Antibody variants against a YlmC/YmxH family sporulation protein

The target was a YlmC/YmxH family sporulation protein from Bacillota, or possibly one domain of it: MVKISDMREKEVINIRDGSRIGVIDDVEVDLGKGIVTAIIIPAPGKVFSFFGKNQDLVIHWKDILKIGIDIILVDLKEVE

The starting antibody Fv, numbered sequentially along each chain, was: VH: QITLKESGPTLVKPTQTLTLTCTFSGFSLSSSVIWVSWIRQPPGKALEWLASIFGYDYENYNPSLKSRLTVTKDTSKNQVVLTMTNMDPVDTATYYCARIFPMVFDYWGQGTLVTVSS VL: DIQMTQSPSSLSTSVGDRVTITCRASQDISYYLAWYQQKPGKAPKLLIYDATNLYSGVASRFSGSGSGTDFTFTISSLQPEDVATYFCQQYEGLEYTFGQGTKLEIK

All structures and changes in binding were predicted by computation, and none was measured.

The first candidate carried heavy-chain D57I + light-chain Y32H + L94F, and the predicted outcome was a decline in binding. Neither it nor the starting antibody could be placed reliably on the target, so contacts offered no explanation. The start remained the current lead.

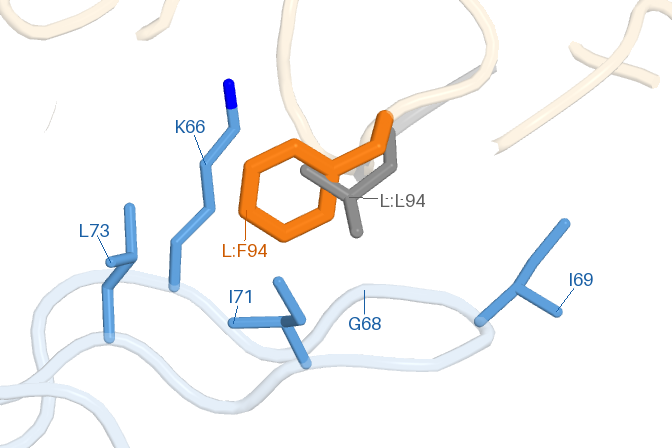
Light-chain L94F is overlaid near target Lys66, Ile71 and Leu73, with the old side chain gray, the new one orange and target residues blue. Only one of the repeated predictions is pictured each time, with dashes for its possible hydrogen bonds; the description keeps to bonds found in a majority of the models.

With heavy-chain W35L + light-chain G93Y, the modelled complex was looser than with the start. One aromatic ring was removed and another added, but the binding geometry stayed uncertain.

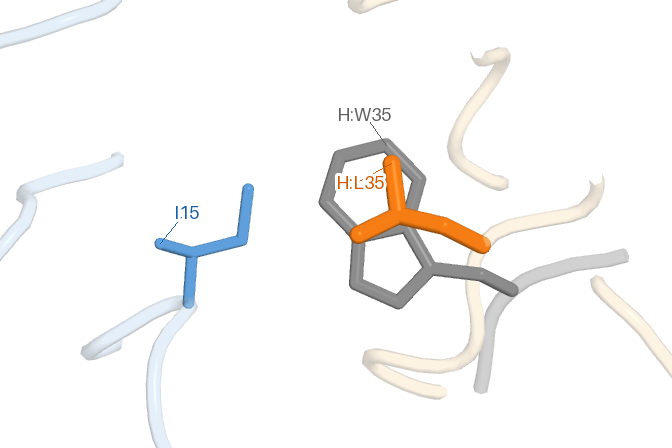
Heavy-chain W35L is shown beside target Ile15.

Light-chain Y31D + Y32H + G93R placed below the start in predicted binding. These mutations replaced both CDR-L1 tyrosines and added charges, again without a dependable structure to interpret.

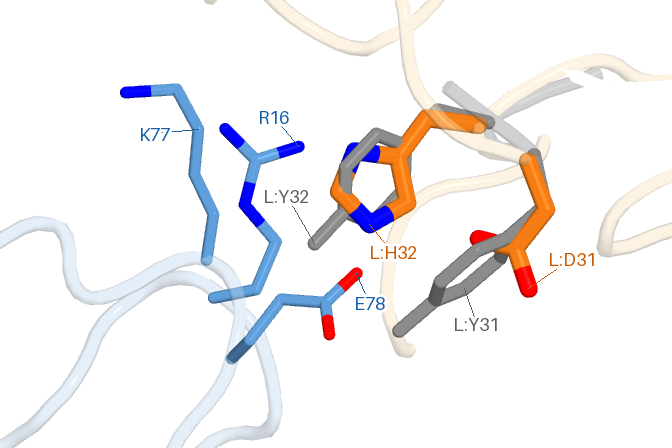
Light-chain Y31D + Y32H is shown with target Arg16, Lys77 and Glu78.

Heavy-chain P102K + M103L + light-chain Y31K was predicted to be highly beneficial and became the current lead. A defined complex now emerged. Light-chain Lys31 formed a salt bridge with target Glu78, which tyrosine could not have done. In CDR-H3, heavy-chain Leu103 rested against target Arg16, while heavy-chain Lys102 only grazed target Arg16 and Asp17. The charge pair plausibly helped, although no mutation was tested alone.

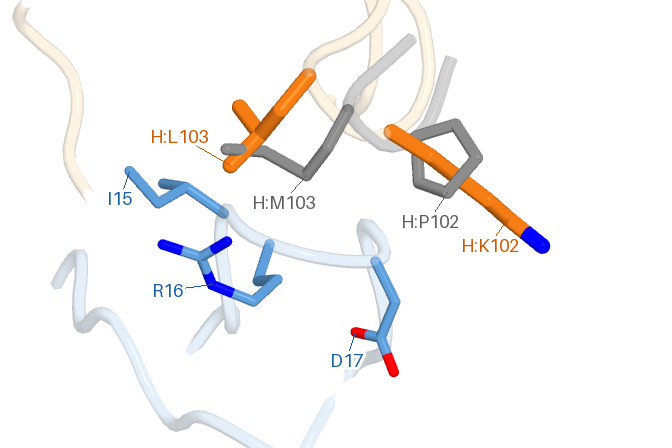
Heavy-chain P102K + M103L is shown with target Ile15, Arg16 and Asp17.

Given heavy-chain W35L + Y58W + light-chain E92Y, the antibody was expected to bind much less strongly. In the current lead, heavy-chain Trp35 touched target Ile15, heavy-chain Tyr58 covered target Leu65, Lys66 and Leu73, and light-chain Glu92 paired with target Lys77. The candidate altered all three sites and had no reliable placement, leaving the cause unresolved.

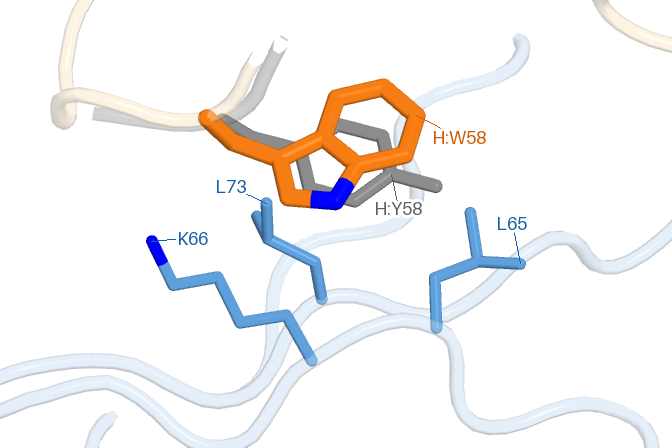
Heavy-chain Y58W is overlaid near target Leu65, Lys66 and Leu73.

The next candidate carried heavy-chain F54Y + Y56F + L103F, and the predicted outcome was a steep decline. Heavy-chain Phe54 had contacted target Ile15 and Leu73, heavy-chain Tyr56 target Ile71, and heavy-chain Leu103 target Arg16. A hydroxyl at 54 or a ring at 103 may have fitted poorly, but the new geometry was too uncertain to tell.

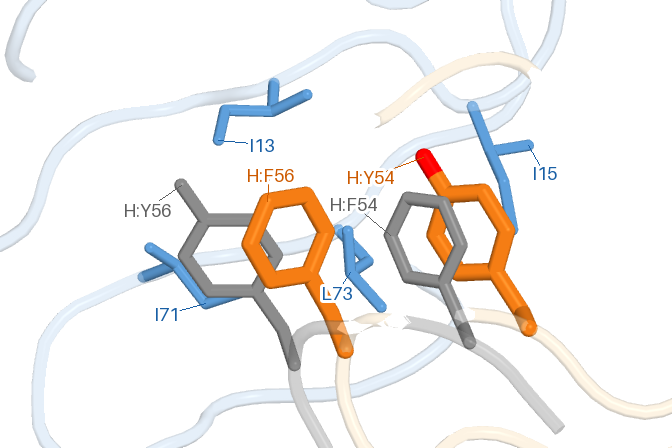
Heavy-chain F54Y + Y56F is shown with target Ile13, Ile15, Ile71 and Leu73.

With light-chain E92Y + G93F, the modelled complex was far looser, and its arrangement was unclear. Light-chain Glu92 had supplied a salt bridge to target Lys77 and a backbone hydrogen bond to target Arg16, which light-chain Gly93 lightly brushed. Adjacent rings may have crowded this part of CDR-L3.

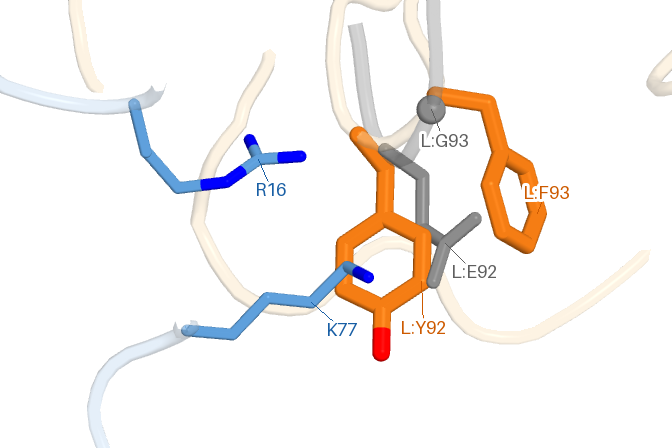
Light-chain E92Y + G93F is overlaid near target Arg16 and Lys77.

Light-chain E92Y + G93D placed about level with the current lead in predicted binding and was not kept. Light-chain Tyr92 lost the salt bridge but still lay against target Lys77, with backbone hydrogen bonds to it and target Arg16. Light-chain Asp93 made no lasting contact, and light-chain Leu94 gained one with target Leu65. Only position 93 differed from the preceding candidate, so beside Tyr92, aspartate suited the light chain much better than phenylalanine.

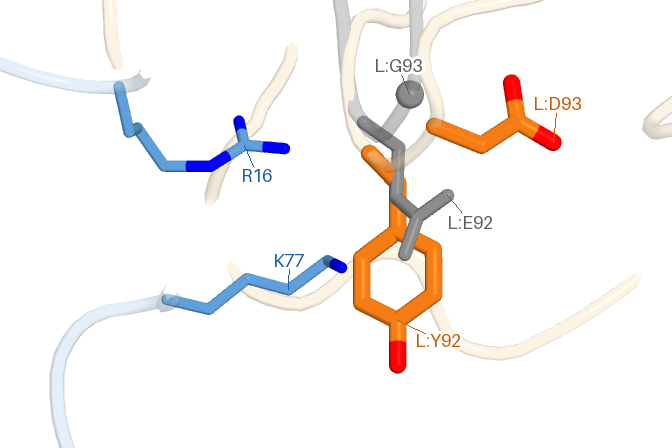
Light-chain E92Y + G93D is shown with target Arg16 and Lys77.

Light-chain Y32G + Y91F was predicted to be severely detrimental. Light-chain Tyr32 had lain against target Arg16 and Lys77 and hydrogen-bonded to the backbone of target Glu78, while light-chain Tyr91 made a backbone hydrogen bond to target Arg16. No trustworthy complex emerged, but losing the ring at 32 seemed the likelier cause, since phenylalanine can preserve a backbone bond.

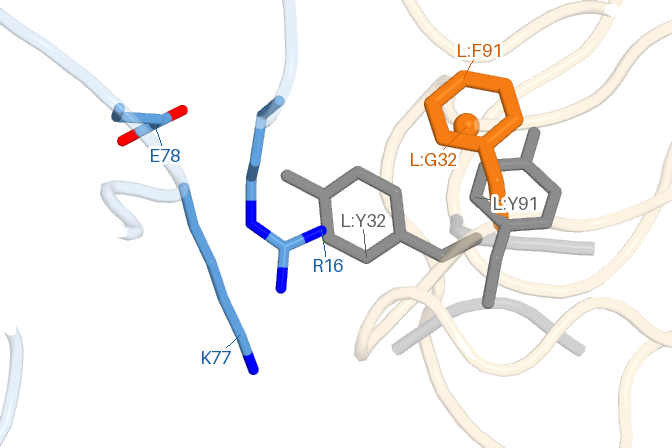
Light-chain Y32G + Y91F is shown with target Arg16, Lys77 and Glu78.

Given heavy-chain I100S + L103G + light-chain G93S, the antibody was expected to bind less strongly. None of the new residues held a steady target contact, nor had heavy-chain Ile100. Target Arg16 lost its packing against both heavy-chain Leu103 and light-chain Tyr32, suggesting that enclosing its long side chain mattered.

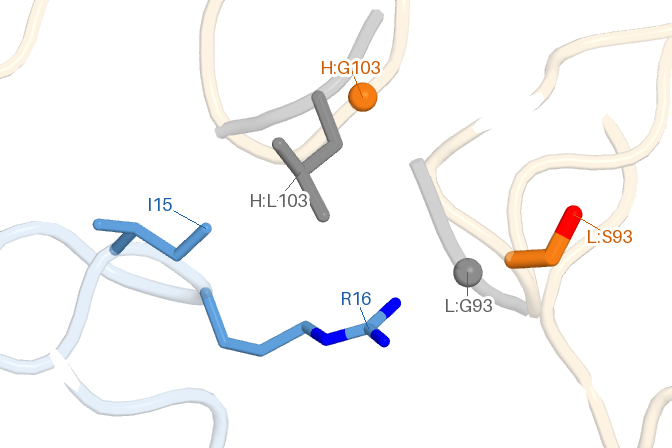
Heavy-chain L103G + light-chain G93S is shown with target Ile15 and Arg16.

Another candidate carried heavy-chain S32T + Y58F + light-chain Y32H, and the predicted outcome was a decline. Heavy-chain Thr32 gained a hydrogen bond to the backbone of target Gly18, and heavy-chain Phe58 added target Ile15 to the tyrosine's contacts. However, light-chain His32 retained only target Lys77, losing target Arg16 and Glu78. Those losses may have outweighed the gains.

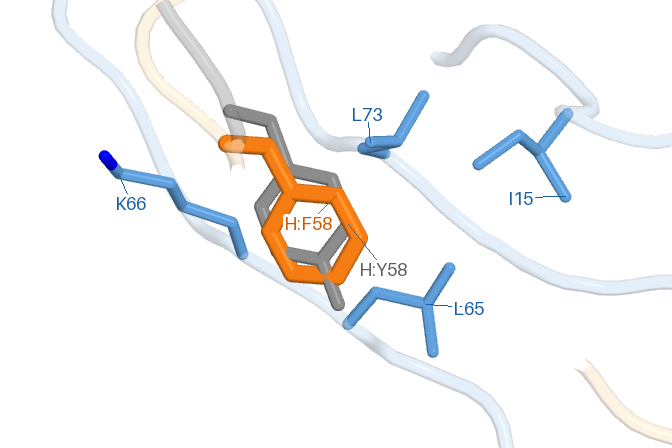
Heavy-chain Y58F is shown with target Ile15, Leu65, Lys66 and Leu73.

With heavy-chain W35G + Y58F, the modelled complex was far tighter, and this candidate became the current lead. Heavy-chain Gly35 gave up the tryptophan's contact with target Ile15, which heavy-chain Val33 and Phe58 now reached. That phenylalanine kept target Leu65 and Leu73 but left target Lys66. Light-chain Leu94 shifted from target Ile15 to Leu65, and heavy-chain Phe54 lost target Leu73. Removing the bulky tryptophan perhaps let a wholly nonpolar ring settle onto this aliphatic patch, although neither mutation was isolated.

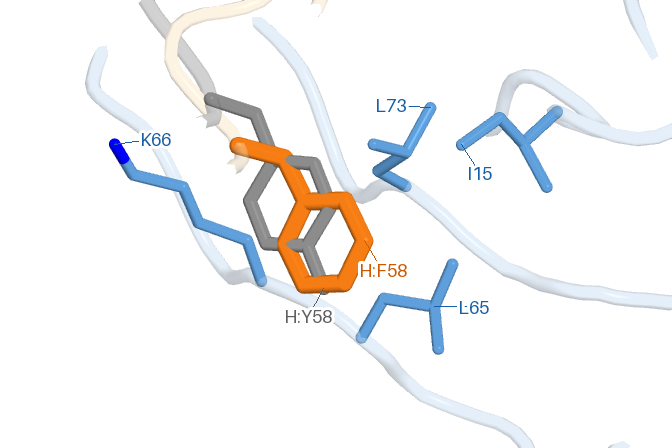
Heavy-chain Y58F is shown among target Ile15, Leu65, Lys66 and Leu73.

Heavy-chain F54W + K102Q + L103Y placed below this new lead in predicted binding. Heavy-chain Trp54 and Gln102 reproduced the old contacts. Heavy-chain Tyr103 kept target Arg16, reached target Ile15 and hydrogen-bonded to target Asp75. The added contacts did not explain the decline.

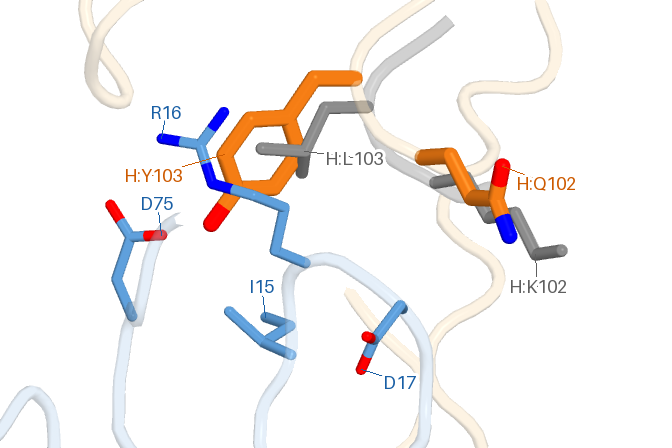
Heavy-chain K102Q + L103Y is shown with target Ile15, Arg16, Asp17 and Asp75.

Heavy-chain K102Y + light-chain L94I was predicted to be detrimental. Heavy-chain Tyr102 leaned on target Asp17, which the lysine had merely skimmed, and light-chain Ile94 preserved the contact with target Leu65. The contacts gave no clear reason, though both this candidate and the preceding one removed a positive charge near target Asp17.

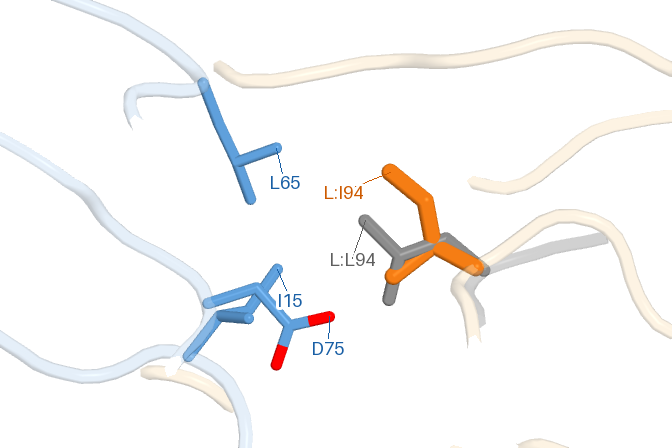
Light-chain L94I is shown with target Ile15, Leu65 and Asp75.

Given light-chain Y32E + L94R, the antibody was expected to bind much less strongly. Light-chain Glu32 formed salt bridges with target Arg16 and Lys77, as did light-chain Arg94 with target Asp75. Yet the tyrosine's packing against target Arg16 and bond to target Glu78 vanished, along with the backbone hydrogen bonds from light-chain Tyr91 and Glu92. New charge pairs apparently could not replace that close fit.

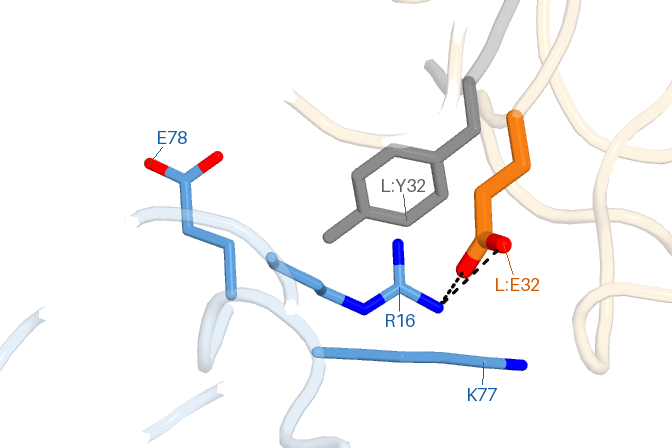
Light-chain Y32E is shown with target Arg16, Lys77 and Glu78.

A further candidate carried heavy-chain D57E + light-chain Y32F + E92G, and the predicted outcome was a decline. Heavy-chain Glu57 and light-chain Gly92 preserved their backbone hydrogen bonds, but the glycine lost the packing and salt bridge with target Lys77. Light-chain Phe32 kept the ring contacts but lacked the hydroxyl that bonded to target Glu78. Either loss could have contributed.

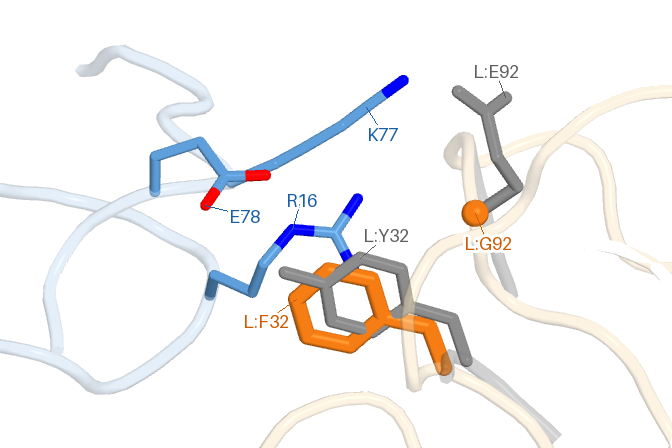
Light-chain Y32F + E92G is shown with target Arg16, Lys77 and Glu78.

With heavy-chain F58Q + light-chain K31S + L94V, the modelled complex was far looser. Polar heavy-chain Gln58 kept target Leu73 but lost target Ile15 and Leu65, and heavy-chain Asp57 lost its backbone hydrogen bond to target Lys66. Light-chain Ser31 could not form the salt bridge to target Glu78, while light-chain Val94 touched target Ile15 instead of Leu65. Both nonpolar packing and charge pairing probably suffered.

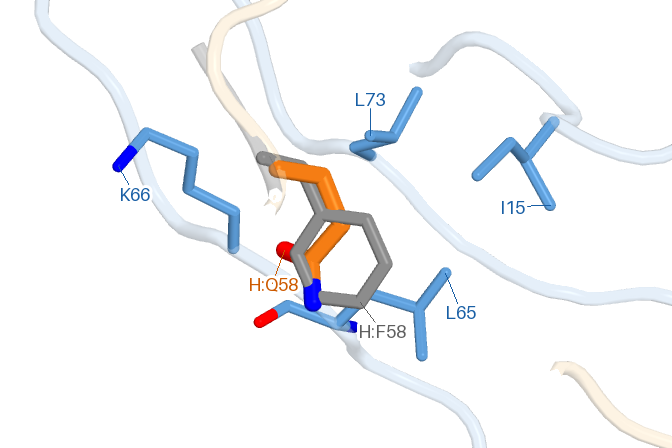
Heavy-chain F58Q is shown with target Ile15, Leu65, Lys66 and Leu73.

The best design overall therefore carried heavy-chain W35G + Y58F + P102K + M103L + light-chain Y31K. It was predicted to bind far better than the start, with moderate confidence in the modelled interface.

Its sequence was: VH: QITLKESGPTLVKPTQTLTLTCTFSGFSLSSSVIGVSWIRQPPGKALEWLASIFGYDFENYNPSLKSRLTVTKDTSKNQVVLTMTNMDPVDTATYYCARIFKLVFDYWGQGTLVTVSS VL: DIQMTQSPSSLSTSVGDRVTITCRASQDISKYLAWYQQKPGKAPKLLIYDATNLYSGVASRFSGSGSGTDFTFTISSLQPEDVATYFCQQYEGLEYTFGQGTKLEIK

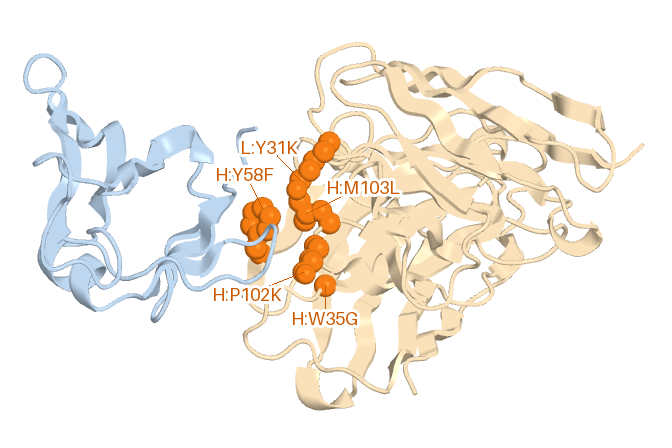
The whole final complex is shown with the target pale blue, the antibody pale orange and side chains that differ from the start as orange spheres.

The predictions favored nonpolar cover for the target's strand residues Ile13, Ile15, Leu65, Ile71 and Leu73. Heavy-chain Phe54, Tyr56 and Phe58 supplied rings, and heavy-chain Val33 and light-chain Leu94 added aliphatic contacts, with Phe58 faring best alongside heavy-chain Gly35. At the target's charged loops, they favored heavy-chain Leu103 and light-chain Tyr32 against target Arg16, and light-chain Lys31 opposite target Glu78. Light-chain Glu92 paired with target Lys77, although tyrosine was tolerated there beside light-chain Asp93. Backbone hydrogen bonds from heavy-chain Asp57 and light-chain Tyr91 and Glu92 completed the interface.

Because mutations came in groups, the warnings remained inferences. The predictions disfavored replacing light-chain Tyr32, putting an aromatic ring at light-chain 93, placing glutamine at heavy-chain 58, and exchanging heavy-chain Leu103 for glycine or a ring. They also disfavored extra salt bridges gained at the expense of packing and backbone hydrogen bonds around target Arg16 and Lys77.